The binder covered a largely helical surface of a winged helix-turn-helix domain-containing protein from Mycobacteriaceae, where nonpolar side chains lay among charged residues and stretches of exposed loop backbone. The binder itself was a 71-residue miniprotein with three helices. All structures and binding outcomes here were predicted from a modelled interface, not measured.

Target sequence: MELEVLGPLQVRMDGAPVAIPGAKPRAILTMLGLHGGSVVPAEVLTELLWGDDPPRTAAKALQTHISALRHTLGDGFVLTEGTGWRLNTAETDAARHQSLTKWGRDALGAGDTSAALIRFDEAATLWRGSPE

Starting binder sequence: MSKEEKFEKRMEKLYEERFGEKRMKELGKQVREEFKGMPKIADRLMKYFKKFIEKEKKEFEKALKKYLKKR

This is the structural model for those sequences.
């Protein structure tokens, strides 16, 4: 499964695009993808969805949105971890962006300006424009 | 133009492409379109995109500053 969040949200399963129903599930998935497989705490997702004024039922509503993602993606992609969630993969465009930029910075530190430019240019291409 | 000057000009161009005002405006438009029915969510999500970019920007600037001091 491929997840791209640096631009319009894109999910592919076995090479085929998958639509994610619902704006709140899409917002959660975007946040998880931006964190590249690191845990996103429930309080962070609650703030994302409702700001400083969550409903009394926010915890249940959040679980409902996670269930909707699992219904679409299958049970193995979004993992519960502690009081939060993470993706079962670090293979997102955001994580790749961070890896490429780290590689570029390390190359620059070693004086290899050609390698640094290649890696920084690769990272820059991960940002996609509007759909056309 | 020297090899170092060409590299530095390319790096300045890359910096503006990745972290400049135009990139930020494009990202904002994309996020607002994706979540146009929920503009407050779009605004808060944009905050997290900006955090991601700002971290990358700071690390890029730090590395470039170190390189320039060494040359």
């Amino acid at each position: 499964m491929e997840l791209e969040v640096l631009g319009p949200l894109q999910v592919r399963m076995d090479g085929a695009p998958v639509a994610i129903p619902g704006a709140k599930p899409r917002a959660i998935l975007t946040m998880l993808g931006l964190h590249g497989g690191s845990v996103v705490p429930a309080e962070v997702l609650t703030e994302l969805l409702w700001g400083d004024d969550p409903p009394r039922t926010a915890a249940k509503a959040l679980q409902t949105h996670i269930s909707a993602l699992r219904h679409t993606l299958g049970d193995g992609f979004v993992l519960t971890e502690g009081t939060g969630w993470r993706l079962n993969t670090a293979e997102t465009d955001a994580a790749r962006h961070q890896s490429l930029t780290k590689w570029g910075r390390d190359a620059l530190g070693a004086g290899d300006t050609s390698a640094a430019l290649i890696r920084f240019d690769e990272a820059a291409t991960l940002w996609r424009g509007s759909p056309e | 133009m020297s090899k170092e000057e060409k590299f530095e000009k390319r790096m300045e161009k890359l910096y503006e492409e990745r972290f400049g005002e135009k990139r930020m405006k494009e990202l904002g438009k994309q996020v607002r379109e994706e979540f146009k029915g929920m503009p407050k969510i779009a605004d808060r999500l944009m905050k997290y995109f900006k955090k991601f970019i700002e971290k990358e920007k700071k690390e890029f600037e730090k590395a470039l500053k170190k390189y320039l001091k060494k040359r």

Each trial made one replacement in the parent sequence, meaning the best design up to that point.

## Trial 1: p.Tyr67Trp

The replacement p.Tyr67Trp, near the end of the binder's third helix, left predicted affinity about the same and was not kept. Tryptophan rested against the target's Leu108 and Thr113 just as tyrosine had, so the larger ring found no new partner.

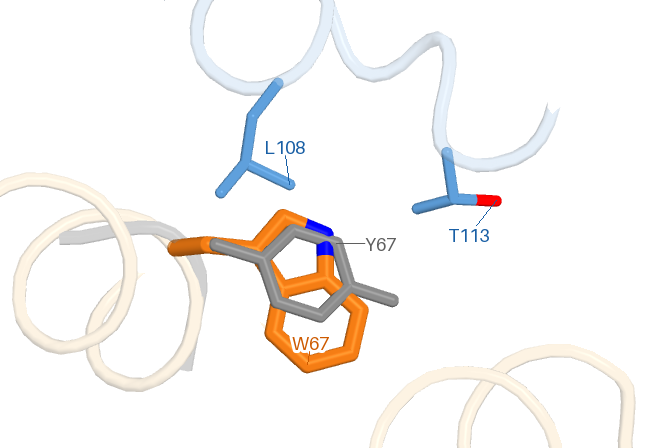
Close-up of p.Tyr67Trp, with the old side chain in gray, the new one in orange and the target's Leu108 and Thr113 in blue. These views use one predicted model apiece and draw its polar contacts as dashes; the text goes by what most predictions agree on, which may be fewer bonds.

## Trial 2: p.Glu59Gln

With p.Glu59Gln, also in the third helix, the modelled interaction held steady and the parent sequence stayed. Both side chains lay against the target's Arg105, which suggested that this contact did not depend on a negative charge.

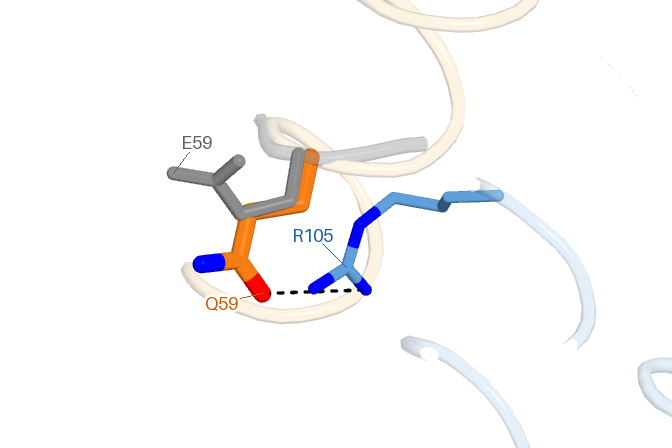
The p.Glu59Gln site beside the target's Arg105.

## Trial 3: p.Glu34Lys

Reversing a charge in the second helix through p.Glu34Lys made little difference in silico and was not carried forward. Glutamate had formed a salt bridge with the target's Arg26, whereas lysine put a positive charge beside it. The binder's Gln30 also gained contact with the target's Gly7, but the contacts did not clearly explain why the reversal was tolerated.

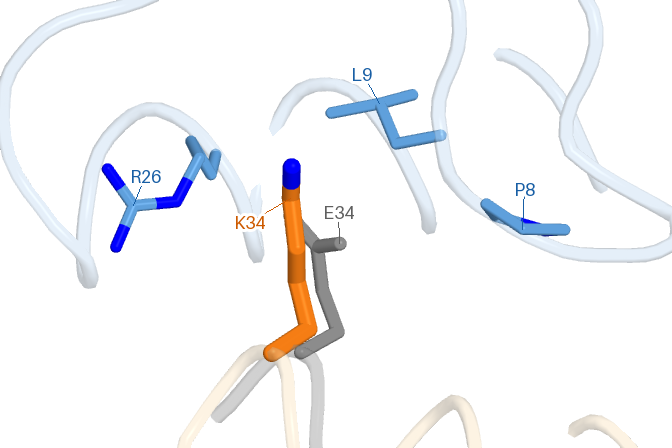
The p.Glu34Lys site with the target's Pro8, Leu9 and Arg26.

## Trial 4: p.Lys47Gln

The third-helix variant p.Lys47Gln was predicted to bind about as well as the parent sequence and was set aside. Lysine's salt bridge to the target's Glu47 disappeared, and glutamine found no lasting partner. Elsewhere, the binder's Lys3 and Phe7 gained contacts while its Arg10, Arg23 and Gln30 lost some.

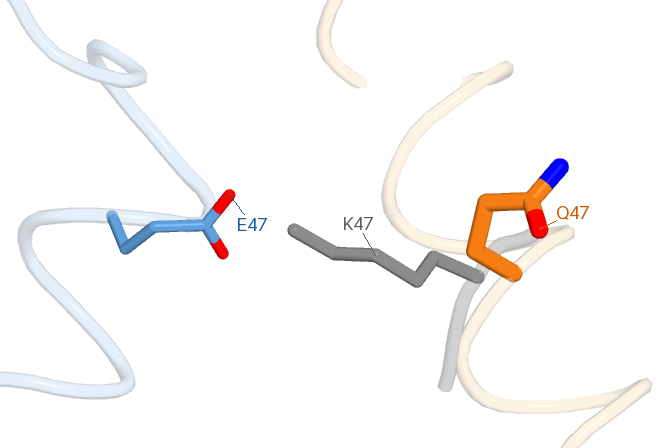
The binder's p.Lys47Gln shown with the target's Glu47.

## Trial 5: p.Phe49Tyr

Predicted affinity rose with p.Phe49Tyr in the third helix, and this variant became the parent sequence. Tyrosine kept phenylalanine's contacts with the target's Val5, Thr30 and Leu34 and added a hydrogen bond to the backbone of Val5. The hydroxyl probably helped by satisfying a polar backbone group beside a mostly nonpolar patch. The binder's second helix may also have contributed, as its Arg23 and Glu26 now met the target's Pro131, and its Gln30 met the target's Gly7.

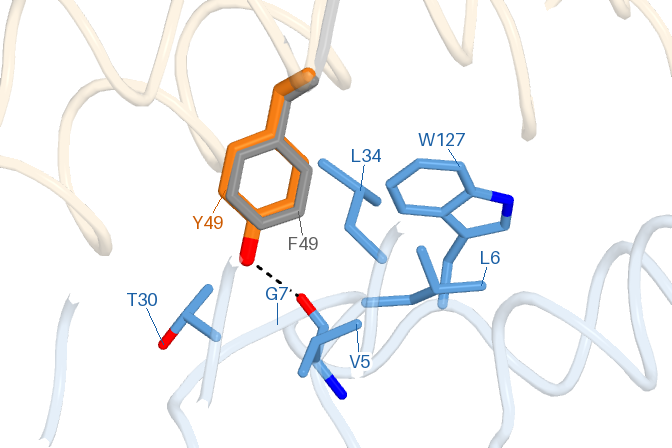
The p.Phe49Tyr site among the target's Val5, Leu6, Gly7, Thr30, Leu34 and Trp127.

## Trial 6: p.Phe52Trp

Enlarging a third-helix ring with p.Phe52Trp brought no predicted gain or loss, so phenylalanine stayed. Either ring nestled among the target's Leu6, Leu34, Ala94, His97, Gln98 and Trp127, and tryptophan added a hydrogen bond to the Leu34 backbone. The binder's Arg18 also reached the target's Trp127, and its Glu56 bonded to the target's His97. Extra hydrogen bonds thus did not guarantee a better prediction.

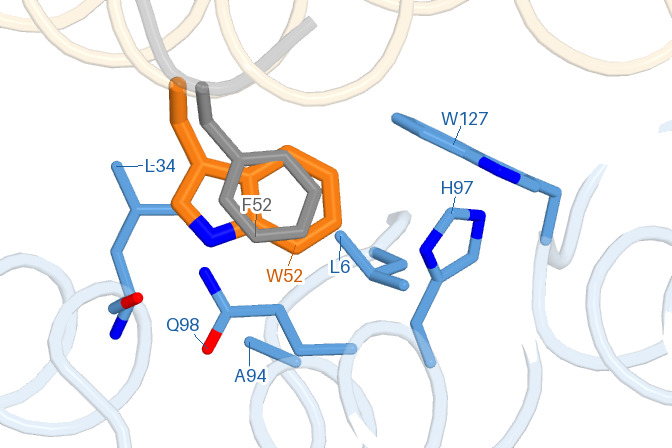
The p.Phe52Trp site among the target's Leu6, Leu34, Ala94, His97, Gln98 and Trp127.

## Trial 7: p.Arg18Met

The first-helix variant p.Arg18Met outperformed the parent sequence in silico and took its place. Arginine had touched the target's Ala123 and Ala124, and methionine kept these contacts while reaching the target's Trp127. The target's His97 also gained contact with the binder's Phe19 and a hydrogen bond with the binder's Glu56. A flexible, uncharged side chain plausibly suited this patch of methyl groups and an aromatic ring better than arginine, whose charge is costly to shield from water.

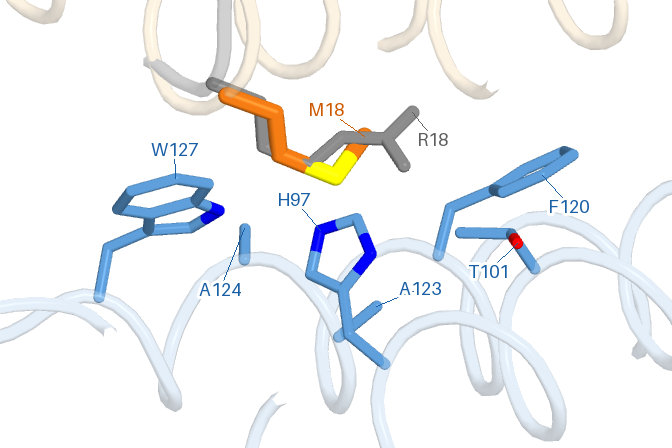
The p.Arg18Met site with target residues including His97, Ala123, Ala124 and Trp127.

## Trial 8: p.Met38Phe

By the model, p.Met38Phe, in the loop between the second and third helices, was about as likely to bind as the parent sequence, and it was dropped. Methionine had touched the target's Ala23 and Lys24, but phenylalanine met only Ala23. Farther off, the target's Asp121 lost both its salt bridge with the binder's Arg10 and its proximity to the binder's similarly charged Glu17.

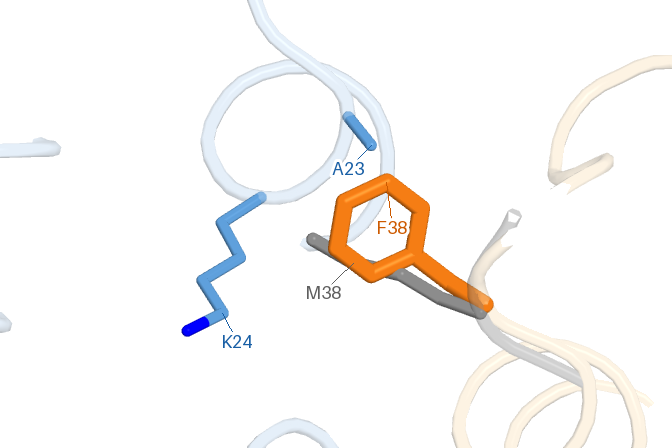
The p.Met38Phe site beside the target's Ala23 and Lys24.

## Trial 9: p.Met38Tyr

At the same loop position, p.Met38Tyr left the modelled interaction essentially unchanged, and methionine remained. Tyrosine likewise kept the target's Ala23 and lost Lys24, and its hydroxyl made no hydrogen bond to the target. The Lys24 contact therefore seemed dispensable for this residue.

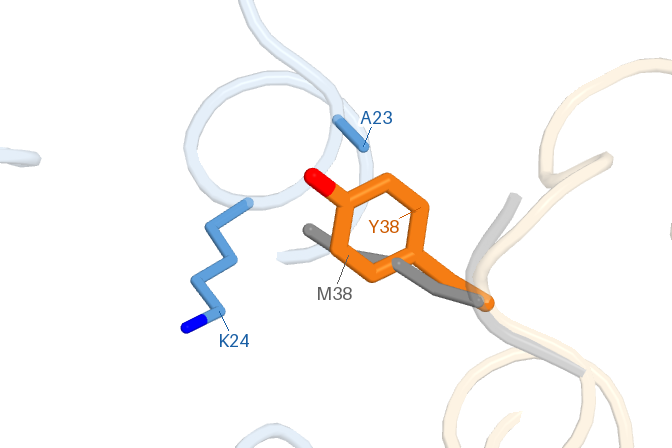
The p.Met38Tyr site beside the target's Ala23 and Lys24.

## Trial 10: p.Met11Gln

Predicted affinity hardly moved with p.Met11Gln in the first helix, which was not adopted. Methionine had leaned on the target's Leu117 and Phe120, while the polar glutamine made no persistent contact, and the binder's Phe19 left the target's His97. The binder's Phe7 now reached the target's Phe120, perhaps making up for some of the loss.

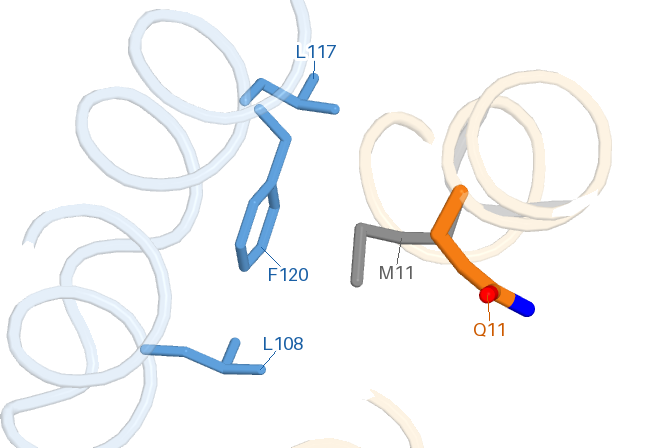
The p.Met11Gln site with the target's Leu108, Leu117 and Phe120.

## Trial 11: p.Tyr67Phe

Removing a hydroxyl through p.Tyr67Phe gave a design on a par with the parent sequence in silico, so tyrosine was retained. The ring still sat against the target's Leu108 and Thr113, although the binder's Arg10 lost its salt bridge to the target's Asp121. Taken with the tryptophan trial, this suggested little preference among aromatic rings here.

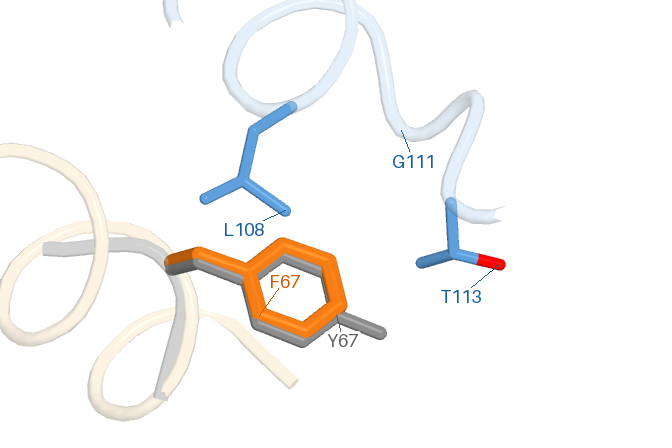
The p.Tyr67Phe site with the target's Leu108, Gly111 and Thr113.

## Trial 12: p.Lys47Leu

The variant p.Lys47Leu was predicted to bind neither better nor worse, and the parent sequence stood. Like glutamine, leucine gave up the salt bridge to the target's Glu47 without settling against anything else. That ion pair apparently contributed little, as is common when water competes for the charges.

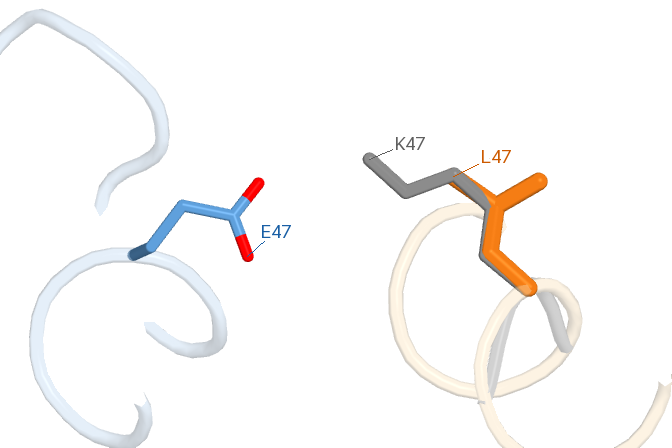
The binder's p.Lys47Leu shown with the target's Glu47.

## Trial 13: p.Tyr48His

After p.Tyr48His in the third helix, the modelled interaction was about as strong as before, and the replacement was discarded. The smaller histidine stayed against the target's Met31 but lost tyrosine's contact with the target's Val44 and its hydrogen bond to the target's Glu47. The target's Asp121 also parted from the binder's Arg10 and Glu17. The contacts left it unclear why these losses cost so little.

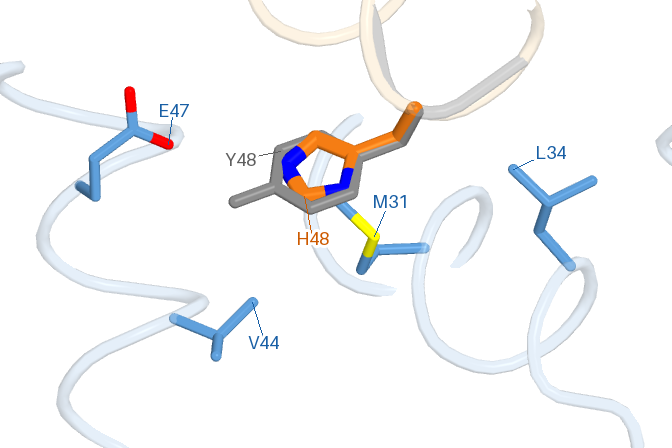
The p.Tyr48His site with the target's Met31, Leu34, Val44 and Glu47.

## Trial 14: p.Glu26Val

In the second helix, p.Glu26Val had no clear effect on predicted affinity and was not kept. Glutamate had only grazed the target's loop at Gly129, Ser130 and Pro131, whereas valine settled against Gly129 and Pro131. This small nonpolar contact may have buried too little surface to matter.

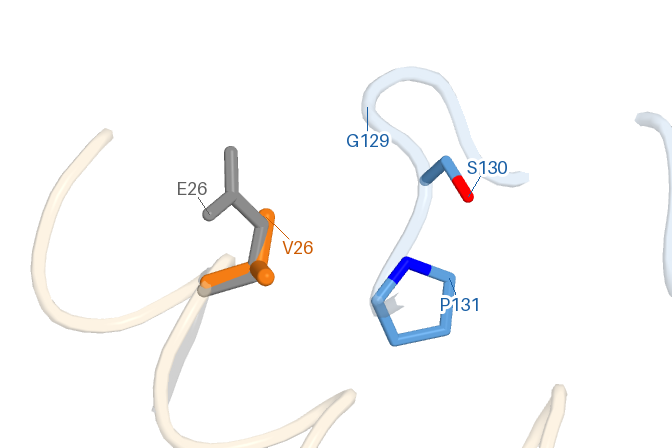
The p.Glu26Val site beside the target's Gly129, Ser130 and Pro131.

## Trial 15: p.Met18Pro

With p.Met18Pro, predicted affinity fell sharply, so methionine stayed. Proline kept contact with the target's Ala124 but lost Ala123 and Trp127, and the binder's Phe19 came away from the target's His97. A new hydrogen bond from the binder's Arg23 to the target's Arg128 backbone did not compensate, nor did separating the binder's Glu17 from the target's Asp121. Proline was probably too short for the patch and, lacking a backbone amide hydrogen, may also have distorted the first helix.

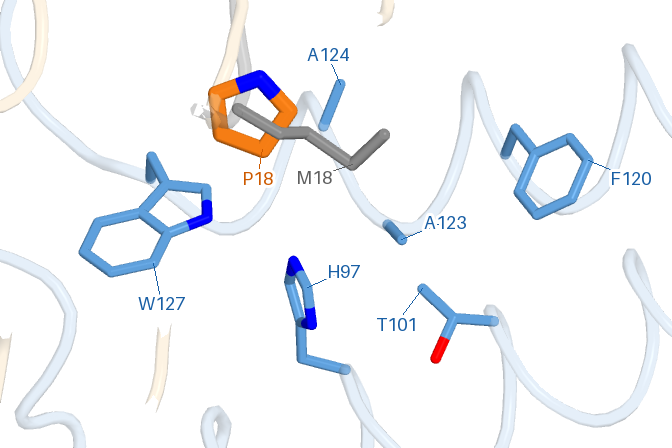
The p.Met18Pro site with target residues including His97, Ala123, Ala124 and Trp127.

## Trial 16: p.Phe35Trp

The loop variant p.Phe35Trp roughly matched the parent sequence in silico and was not carried forward. Tryptophan preserved phenylalanine's contacts with the target's Ala23, Arg26 and Ala27, extended to Thr30 and donated a hydrogen bond to the Ala23 backbone. The binder's Glu17 also moved away from the target's Asp121. These seemingly favorable changes did not explain the flat result.

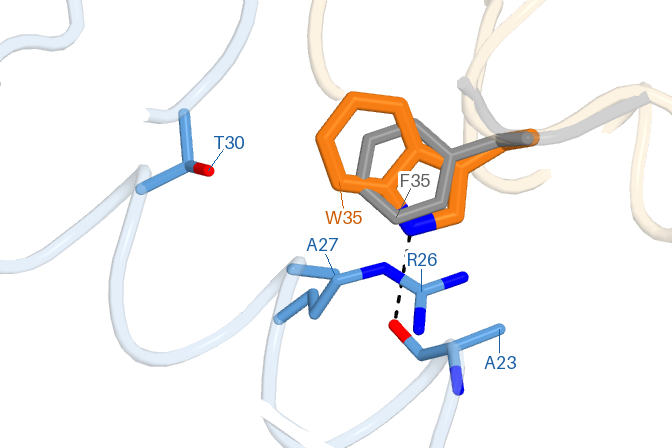
The p.Phe35Trp site with the target's Ala23, Arg26, Ala27 and Thr30.

## What the predictions favored

The best design carried p.Arg18Met + p.Phe49Tyr. It was predicted to bind better than the starting binder, and its interface was modelled with confidence.

Final binder sequence: MSKEEKFEKRMEKLYEEMFGEKRMKELGKQVREEFKGMPKIADRLMKYYKKFIEKEKKEFEKALKKYLKKR

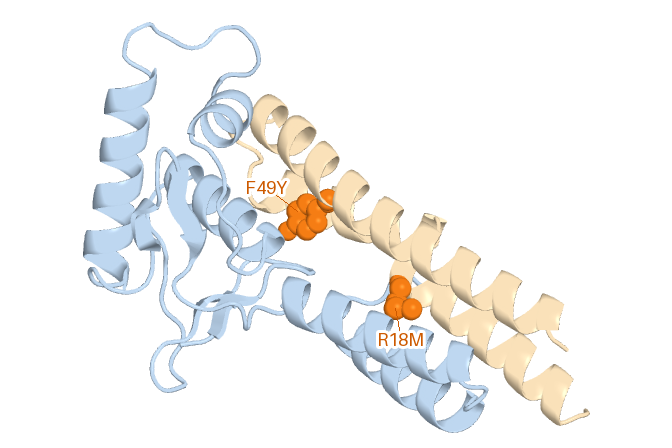
The whole final complex, with the target in pale blue, the binder in pale orange and the side chains of p.Arg18Met + p.Phe49Tyr as orange spheres.

The predictions favored a long, nonpolar, helix-compatible side chain at binder position 18, facing the target's Ala123, Ala124 and Trp127. At binder position 49 they favored tyrosine, whose ring covered nonpolar surface while its hydroxyl reached the target's Val5 backbone. The binder's Phe52 filled a broad neighboring site, where a larger ring offered no advantage.

Other binder residues carried much of the modelled interface but were never varied. Its nonpolar Leu27 and Ile53 met the target's Trp127, its Phe7, Leu14 and Phe60 covered the region around the target's Leu117 and Phe120, and its Arg44 and Glu56 supplied hydrogen bonds.

Binder positions 35, 48 and 67 accepted the other rings tried, and positions 11, 26, 34, 38, 47 and 59 tolerated changes in chemistry without predicted benefit. Added bulk did not help in itself, and the salt bridges from positions 34 and 47 each appeared dispensable. What the predictions advised against lay at binder position 18: a charged arginine facing the nonpolar patch and, above all, a proline within the helix.